# Designing a minibinder against an Acinetobacter folate-pathway kinase

The target is 2-amino-4-hydroxy-6-hydroxymethyldihydropteridine diphosphokinase from Acinetobacter, an enzyme of folate synthesis. Its site consists mostly of loops, mixing hydrophobic side chains with exposed backbone, and faces a helical binder of 94 residues.

Target sequence: MNATVTCYLLALASNQQPHQYFQFARSALAQLGRVHWSKVYLIPCRDSIGADYWNAACLLESQLSAKQMQQWSKELEQQAGRIRPSHCITLDVDVIAWGNNLQQLNFNSRKMPLPLDVRIPLQDVGVKLQPQKIQHPYPCWNIDMLD

Starting binder: MSERVEELKKQIRDAYNAVKERSPEERKEAIEQLIIIAVNNNVEDIEEYEKLLEELKSSSDDDDDDDEAFGKDFGEVLKKVIEELRKLREKEEQ

Structure prediction before any mutation:
Amino acid sequence: MNATVTCYLLALASNQQPHQYFQFARSALAQLGRVHWSKVYLIPCRDSIGADYWNAACLLESQLSAKQMQQWSKELEQQAGRIRPSHCITLDVDVIAWGNNLQQLNFNSRKMPLPLDVRIPLQDVGVKLQPQKIQHPYPCWNIDMLD
Amino acid sequence: MSERVEELKKQIRDAYNAVKERSPEERKEAIEQLIIIAVNNNVEDIEEYEKLLEELKSSSDDDDDDDEAFGKDFGEVLKKVIEELRKLREKEEQ
């Protein structure tokens, strides 16, 4: 009997050395299981206090429980040297939802409503949070181009 | 009213109550997102999508004194989502 695999929806953001920390996050997540990535989007900080953010989302199939995944995400942020509170974010990894598959995700109520910088990359991984596709001018690229 | 509709409404009510400290606008936006997710997860075609939204709206029209604030916001958001869906379908039919 195979071990239970849970589908996790994660949101990632960085505005300090984001190339380095997205590479770090991509490598770490690939060790946990199969990962399906959105594009990476460059989105300005809304209040103009910090540098522009790289934003992405992914679906991760992993044997970790939801509690273990949240703890793992906090540890990854710590390994990236995240200091709280700060407008300089090396890496933010947020567990937004989990479930048996994409159609049965249970969203974390405390993360709702999801902001625009999360909703944009979520469109790439098949999560619909509004009736129409979001119109936006932000540059994007495939995460594979970070090699 | 079907068991599916009641389960969806309960999930949305629980989420609404979990974010009581948020602004009224944020709480309504959270409900909107959750309604869209819930309906997408429970139907496969557009006719069933609209039918499920109408069933959810009918459940919001029933008076439920236990959670009046939720009932008002739930009904308001459902009306908005249904109207937006109808506009989108009319645009695609052109």
């Amino acid at each position: 009997m195979n071990a239970t695999v849970t589908c996790y929806l994660l949101a990632l953001a960085s505005n300090q050395q984001p190339h380095q920390y997205f590479q770090f996050a991509r490598s770490a997540l690939a060790q946990l299981g199969r990962v399906h990535w959105s594009k990476v989007y460059l989105i300005p900080c809304r209040d103009s206090i910090g540098a522009d953010y790289w934003n992405a989302a992914c679906l991760l199939e992993s044997q970790l429980s939801a509690k273990q995944m949240q703890q793992w995400s906090k540890e990854l942020e710590q390994q990236a040297g995240r200091i709280r509170p700060s407008h300089c974010i090396t890496l933010d990894v947020d567990v937004i939802a989990w479930g048996n598959n994409l159609q049965q995700l249970n969203f974390n109520s405390r993360k709702m409503p999801l902001p625009l910088d999360v909703r944009i990359p979520l469109q790439d991984v098949g999560v619909k949070l509004q009736p129409q596709k979001i119109q936006h001018p932000y540059p994007c690229w495939n995460i594979d181009m970070l090699d | 009213m079907s068991e599916r509709v009641e389960e969806l409404k309960k999930q949305i009510r629980d989420a609404y109550n979990a974010v009581k400290e948020r602004s009224p606008e944020e709480r309504k936006e959270a409900i909107e997102q959750l309604i869209i997710i819930a309906v997408n997860n429970n139907v496969e075609d557009i006719e069933e999508y609209e039918k499920l939204l109408e069933e959810l709206k009918s459940s919001s029209d029933d008076d439920d004194d236990d959670d009046e604030a939720f009932g008002k916001d739930f009904g308001e958001v459902l009306k908005k989502v249904i109207e937006e869906l109808r506009k989108l379908r009319e645009k695609e039919e052109q």

All structures and binding outcomes here are computed predictions, with no experimental measurements behind them. Residues numbered above 100 belong to the target, the rest to the binder. Each mutant is made from, and compared with, the incumbent, the best design so far.

## Helix 2 and its neighbours

Problem: Gln33, in helix 2, packs against Met112, Pro113, Leu114 and Leu129 and hydrogen-bonds to Leu114's backbone. Would you expect glutamine 33 to asparagine to destabilise the complex?

Solution: Yes, it is likely destabilised. Asn33 keeps the hydrogen bond but packs only on Pro113, and Glu29 loses its salt bridge to Arg119. Despite new helix 1 contacts, the shorter side chain apparently costs too much packing.

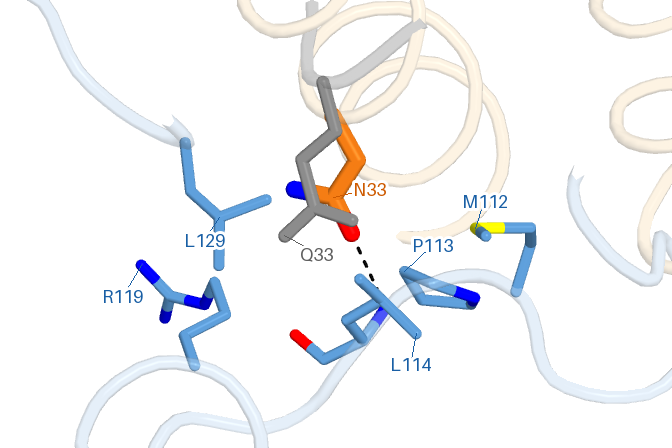
Glutamine 33 to asparagine near Met112, Pro113, Leu114 and Leu129, with the old side chain gray, the new one orange and target residues blue. These views use one predicted model apiece and draw its polar contacts as dashes; the text counts only contacts that most of the models share.

Problem: Loop residue Arg22 hydrogen-bonds to the backbone of Arg110 and Met112, while Leu34 packs on Met112. Would arginine 22 to asparagine with leucine 34 to alanine be worth keeping?

Solution: No, predicted binding declines sharply, and no reliable complex emerges. Both side chains shrink, plausibly leaving Met112 poorly held.

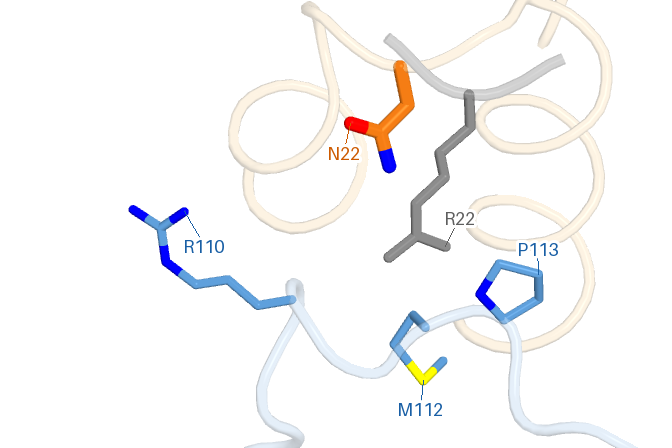
Arginine 22 to asparagine beside Arg110, Met112 and Pro113.

Problem: Ala30 sits against Met112 and Pro113, and Asn41 packs on Gln103, hydrogen-bonding to its backbone. Is alanine 30 to lysine with asparagine 41 to aspartate predicted to strengthen or weaken binding?

Solution: To weaken it greatly, leaving the placement uncertain. Lysine may crowd a snug hydrophobic spot, and aspartate cannot donate a side-chain hydrogen bond; either could matter.

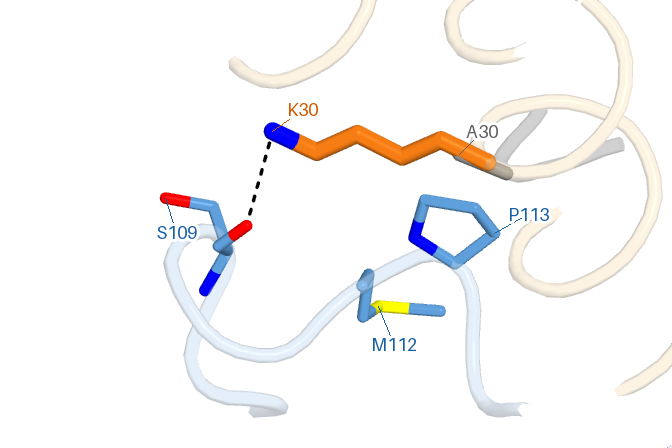
Alanine 30 to lysine near Ser109, Met112 and Pro113.

Problem: Ile36 rests on Leu129, Gln130 and Pro131, one turn from Gln33's contact with Leu114. Would glutamine 33 to tyrosine with isoleucine 36 to tryptophan beat the incumbent?

Solution: Probably not; it would fall far short, without a convincing modelled complex. Tyrosine may fit badly where glutamine's amide meets the target backbone, though the mutations are not separated.

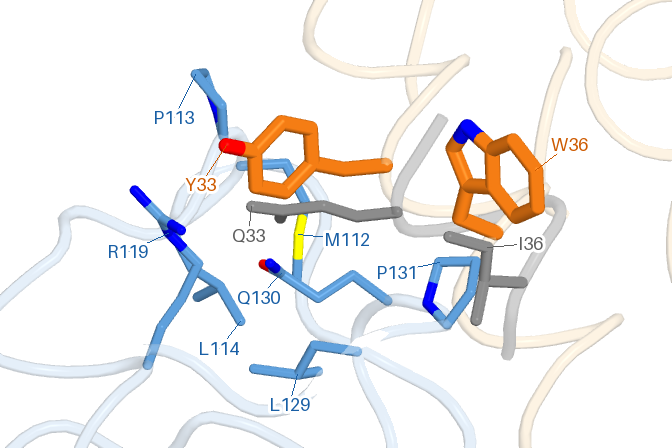
Glutamine 33 to tyrosine and isoleucine 36 to tryptophan near Met112 to Leu114 and Leu129 to Pro131.

Problem: Leu34 touches Met112, Asn41 binds Gln103, and Leu88 in helix 4 touches Pro131 and Gln132. Would leucine 34 to tryptophan, asparagine 41 to leucine and leucine 88 to asparagine destabilise the complex?

Solution: Yes, most likely. Trp34 still meets Met112, but Leu41 and Asn88 only graze the target. Asn40 gains a hydrogen bond to Gln130's backbone, which seemingly cannot offset lost Pro113 packing and Arg119 pairing.

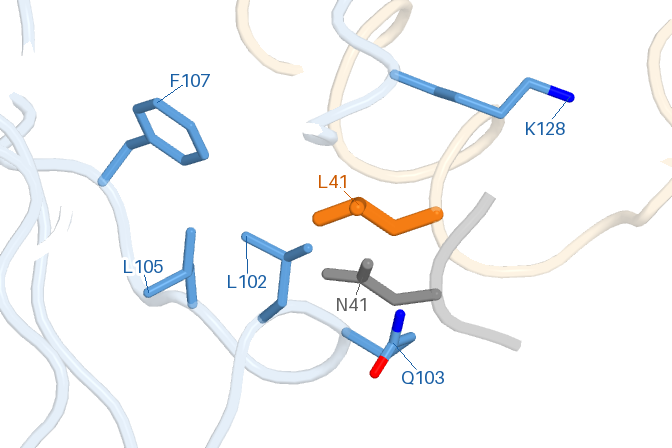
Asparagine 41 to leucine near Leu102, Gln103, Leu105, Phe107 and Lys128.

Problem: Gln33 and Leu34 both contact Met112. Would glutamine 33 to isoleucine with leucine 34 to tyrosine be worth adopting?

Solution: No, predicted binding collapses, with no trustworthy arrangement. Isoleucine cannot make the side-chain hydrogen bond to Leu114, and tyrosine's bulk may add strain.

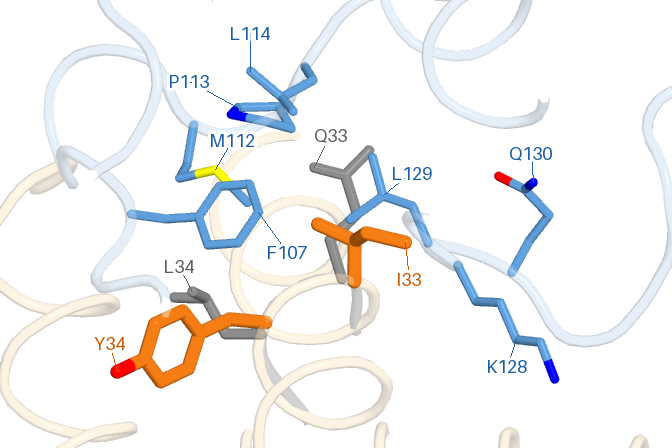
Glutamine 33 to isoleucine and leucine 34 to tyrosine, laid onto the earlier design's pose near Phe107, Met112 and Leu114.

Problem: Glu26, early in helix 2, packs on Pro113. Is glutamate 26 to threonine predicted to strengthen or weaken binding?

Solution: Neither; it stays about the same, so the incumbent remains. Thr26 also touches Pro113, suggesting that this contact needs no charge.

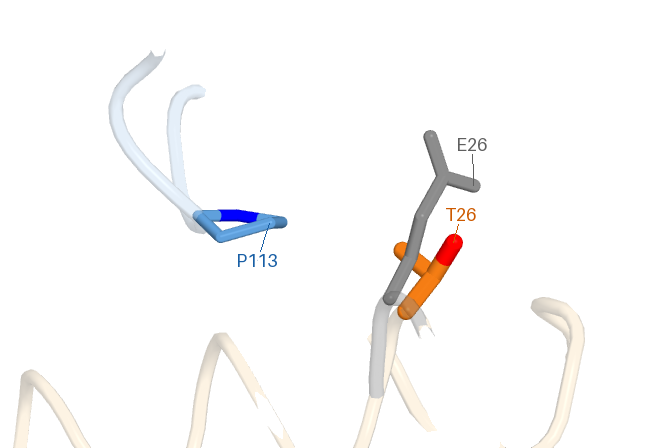
Glutamate 26 to threonine beside Pro113.

## Helix 1 and the flanks of the site

Problem: Arg4, in helix 1, makes no steady target contact. Would arginine 4 to isoleucine beat the incumbent?

Solution: Most likely, yes, and it becomes the incumbent. Ile4 makes no steady contact either, so the interface does not explain the gain.

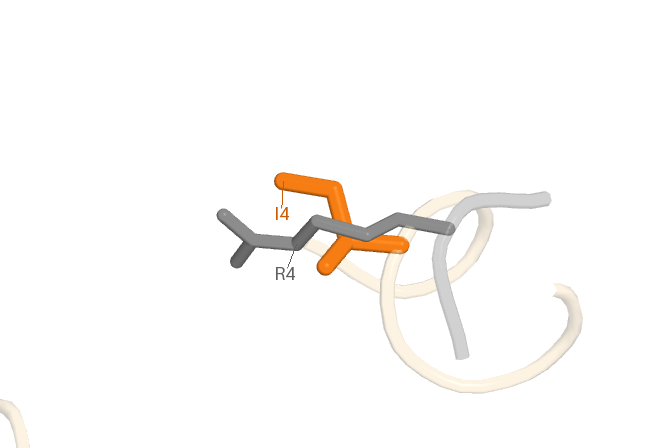
Arginine 4 to isoleucine, with no target residue close enough to draw.

Problem: Met1 has no steady partner, Ala15 in helix 1 grazes Ser109, and Ile36 covers Leu129 to Pro131. Would methionine 1 to serine, alanine 15 to valine and isoleucine 36 to tyrosine destabilise the complex?

Solution: No, it is likely stabilised, and all three carry forward. Val15 packs on Ser109 and Met112, Tyr36 keeps isoleucine's partners, and Leu34 gains Phe107. Asn40 hydrogen-bonds to Lys128's backbone while Asn41 loses its bond to Gln103. Fuller packing probably helps, though no single mutation can be credited.

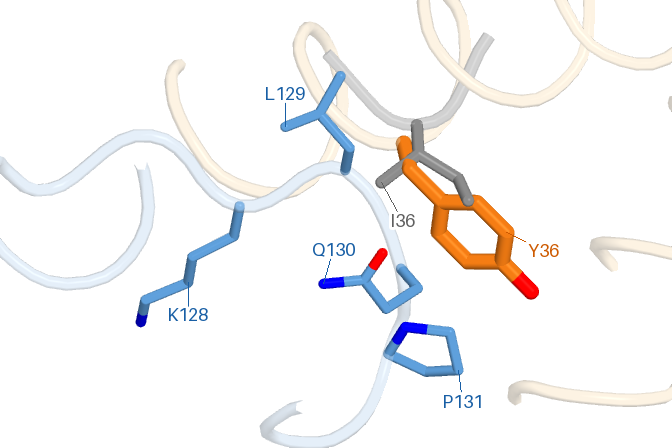
Isoleucine 36 to tyrosine against Lys128, Leu129, Gln130 and Pro131.

Problem: Gln11 hydrogen-bonds to Phe107's backbone, Glu26 touches Pro113, and Tyr36 covers Leu129 to Pro131. Would glutamine 11 to valine, glutamate 26 to leucine and tyrosine 36 to histidine be worth keeping?

Solution: No, predicted binding drops steeply and the docking becomes unreliable. Valine forfeits the hydrogen bond, and the more polar histidine may cover the hydrophobic patch poorly.

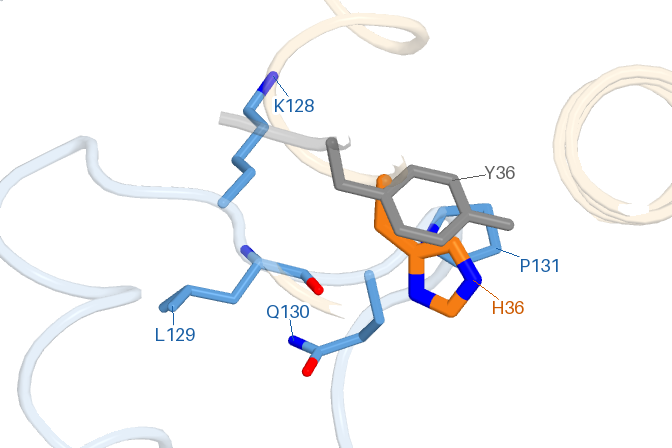
Tyrosine 36 to histidine, laid onto the earlier design's pose beside Lys128 to Pro131.

Problem: Leu88 packs on Pro131 and Gln132. Is leucine 88 to lysine predicted to strengthen or weaken binding?

Solution: To weaken it. Lys88 trades that packing for a hydrogen bond to Pro131's backbone, probably a poor exchange where water can compete for the bond.

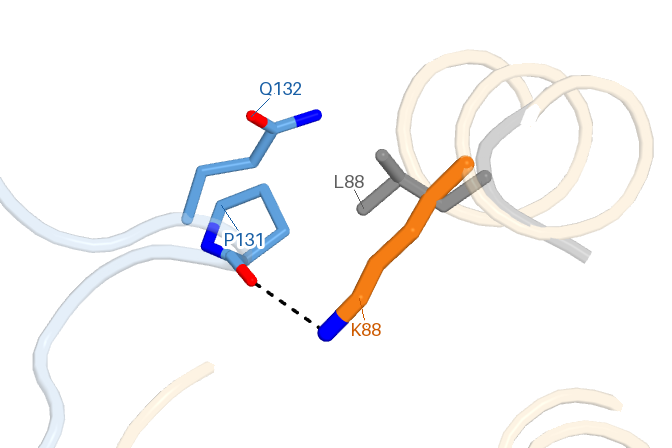
Leucine 88 to lysine beside Pro131 and Gln132.

Problem: Arg22 hydrogen-bonds to Met112's backbone; Ala38 in helix 2 and loop residue Asp61 lack steady contacts. Would arginine 22 to lysine, alanine 38 to valine and aspartate 61 to leucine beat the incumbent?

Solution: Probably not; it would fall short. Lys22 keeps the bond and Ala18 gains Ser109, but Gln33 loses Leu129 and Leu34 loses Phe107 and Met112. Helix 2 may have shifted.

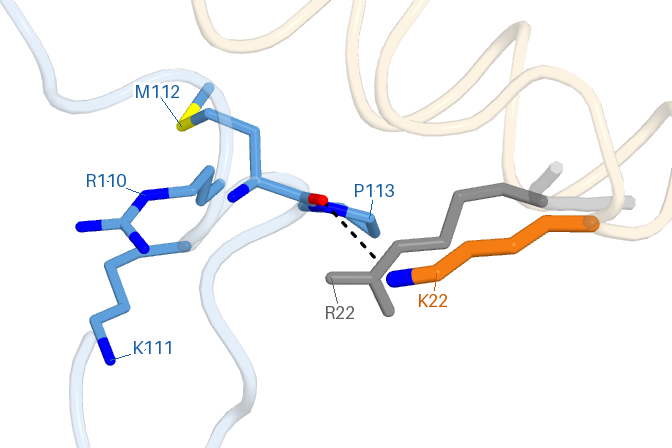
Arginine 22 to lysine near Arg110, Lys111, Met112 and Pro113.

Problem: Val19 in helix 1 brushes Ser109 and Met112, and Ile37 packs on Phe107 and Leu129. Would valine 19 to alanine with isoleucine 37 to valine destabilise the complex?

Solution: No, it is likely stabilised, giving a new incumbent. Ala19 has no steady contact, Val37 retains both partners, Ala18 gains Ser109 and Arg22 gains Pro113. Trimming may let the helices settle closer.

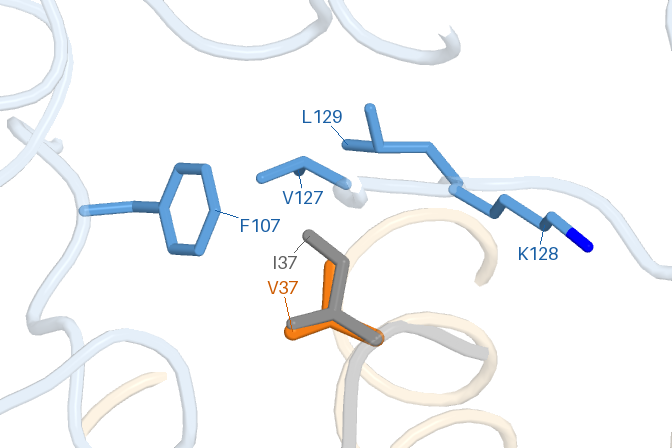
Isoleucine 37 to valine near Phe107, Val127, Lys128 and Leu129.

## The face over Met112 and Pro113

Problem: Ala30 and Gln33 meet Met112 and Pro113, and Tyr36 covers Leu129 to Pro131. Would alanine 30 to phenylalanine, glutamine 33 to isoleucine and tyrosine 36 to leucine be worth adopting?

Solution: No, predicted binding falls heavily, with no dependable structure. Phenylalanine may not fit alanine's space, and isoleucine again removes the amide that binds Leu114.

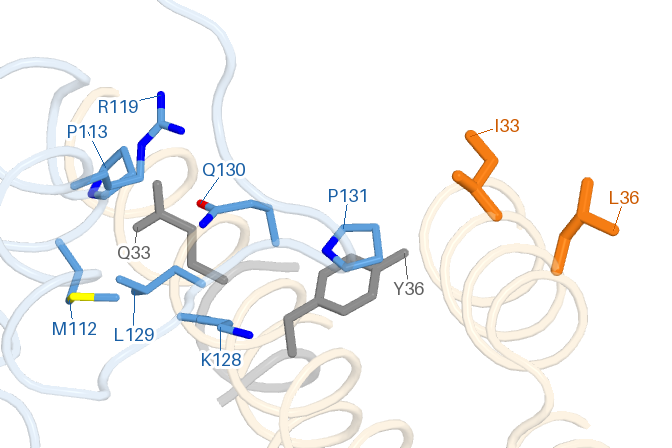
Glutamine 33 to isoleucine and tyrosine 36 to leucine, laid onto the earlier design's pose near Met112, Pro113 and Leu129 to Pro131.

Problem: Glu26 touches Pro113, Gln33 binds Leu114's backbone, and Glu84 in helix 4 skims Pro131. Is glutamate 26 to tyrosine, glutamine 33 to glutamate and glutamate 84 to lysine predicted to strengthen or weaken binding?

Solution: To weaken it severely, leaving the binder's position unresolved. One suspect is Glu33, which keeps glutamine's shape but puts a charge that cannot donate hydrogen bonds among hydrophobic residues.

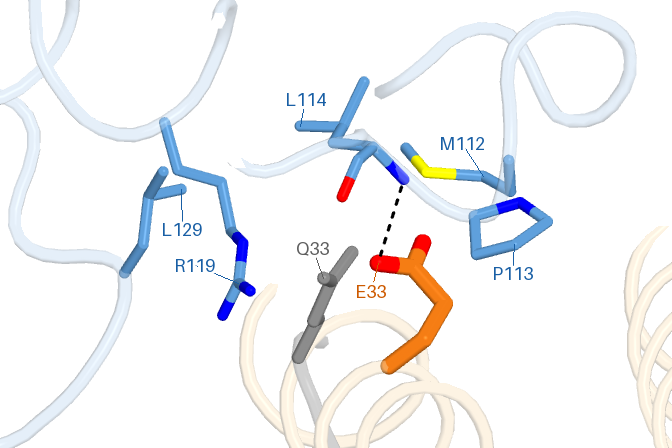
Glutamine 33 to glutamate near Met112, Pro113, Leu114, Arg119 and Leu129.

Problem: Glu26 touches Pro113, Ala30 touches Met112 and Pro113, and Leu34 touches Phe107 and Met112. Would glutamate 26 to leucine, alanine 30 to valine and leucine 34 to glutamine beat the incumbent?

Solution: Probably not; it would fall far behind. Leu26 and Val30 keep their partners, but Gln34 loses Phe107, and contacts from Gln11, Ala18 and Arg22 disappear. Added bulk or polarity may push the binder away.

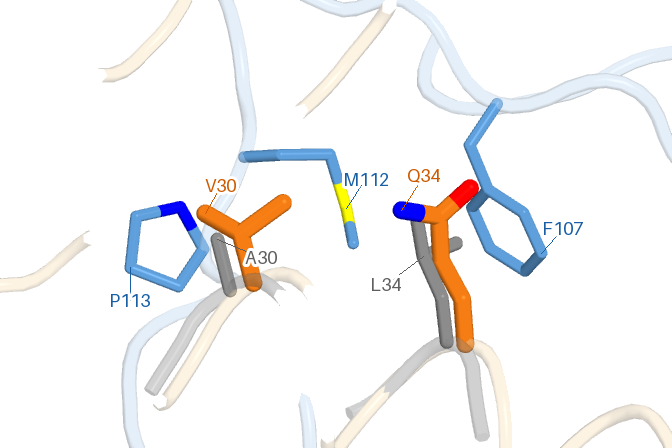
Alanine 30 to valine and leucine 34 to glutamine against Phe107, Met112 and Pro113.

## Around Asn106 and Pro131

Problem: Glu7 in helix 1 grazes Asn106; Tyr49 in helix 3 and Ile82 in helix 4 lack steady contacts. Would glutamate 7 to alanine, tyrosine 49 to phenylalanine and isoleucine 82 to leucine destabilise the complex?

Solution: No, stability likely stays about the same, and the incumbent stands. Ala7 still grazes Asn106. New backbone bonds from Arg22 and Asn41 may balance packing lost by Val15, Ala18 and Arg22.

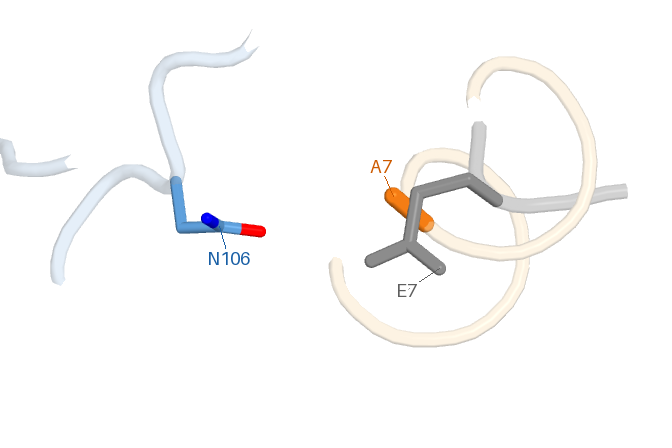
Glutamate 7 to alanine beside Asn106.

Problem: Gln11 hydrogen-bonds to the backbone of Leu105 and Phe107, Ala19 lacks steady contacts, and Tyr36 covers Leu129 to Pro131. Would glutamine 11 to asparagine, alanine 19 to threonine and tyrosine 36 to tryptophan be worth keeping?

Solution: Yes, predicted binding improves, and all three are kept. Asn11 packs on and hydrogen-bonds to both Asn106 and Phe107, Thr19 brushes Met112, and Trp36 retains tyrosine's partners. Val37 gains Val127, while Arg22 loses its Met112 bond and Pro113 contact. The shorter amide and broader ring may both fit better. Trp36's acceptance also points to Tyr33 as the trouble in their earlier pairing.

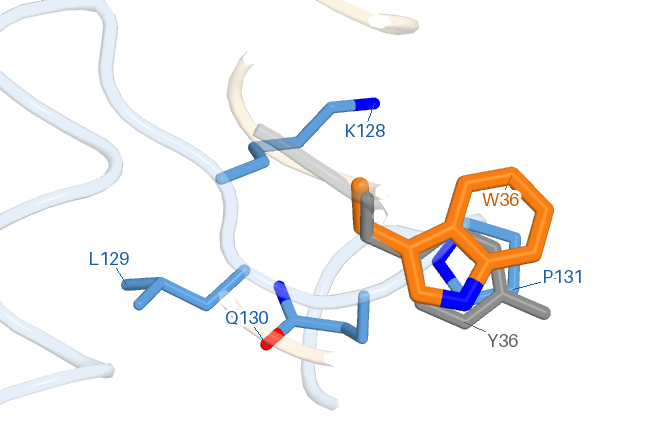
Tyrosine 36 to tryptophan against Lys128, Leu129, Gln130 and Pro131.

## What the target wants

This last mutant is the best overall, with a confidently modelled interface and far better predicted binding than the start. It carries Ser1, Ile4, Asn11, Val15, Thr19, Trp36 and Val37.

Final binder: SSEIVEELKKNIRDVYNATKERSPEERKEAIEQLIWVAVNNNVEDIEEYEKLLEELKSSSDDDDDDDEAFGKDFGEVLKKVIEELRKLREKEEQ

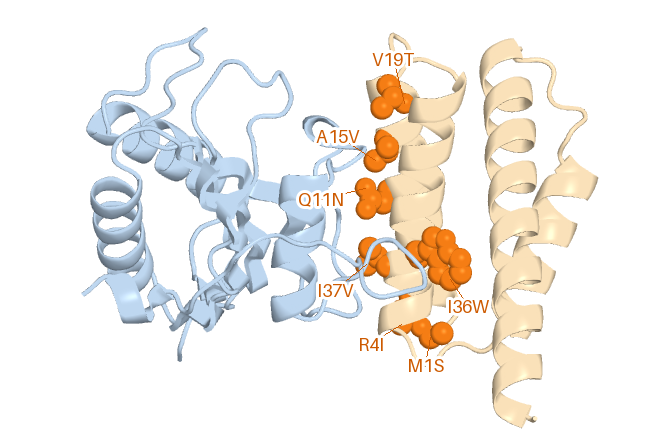
The final complex, with the target pale blue, the binder pale orange and side chains that differ from the start as orange spheres.

The predictions favor hydrophobic packing combined with amides that hydrogen-bond to the target's loop backbone. Gln33 is central, reaching Leu114's backbone while touching Met112, Pro113 and Leu129; every mutant replacing it fares worse. Asn11, Asn40 and Asn41 supply further backbone bonds, to Phe107, to Lys128 and Gln130, and to Gly126 respectively.

For packing, the predictions favor small Ala30 against Met112 and Pro113, aliphatic Val15, Leu34 and Val37 around Met112, Phe107 and Leu129, a large aromatic at 36 over Leu129 to Pro131, and leucine over lysine at 88. Position 26 tolerates threonine. They argue against enlarging 30, replacing Leu34, or removing the amides at 11, 33 and 41, although most of that evidence comes from combined mutations.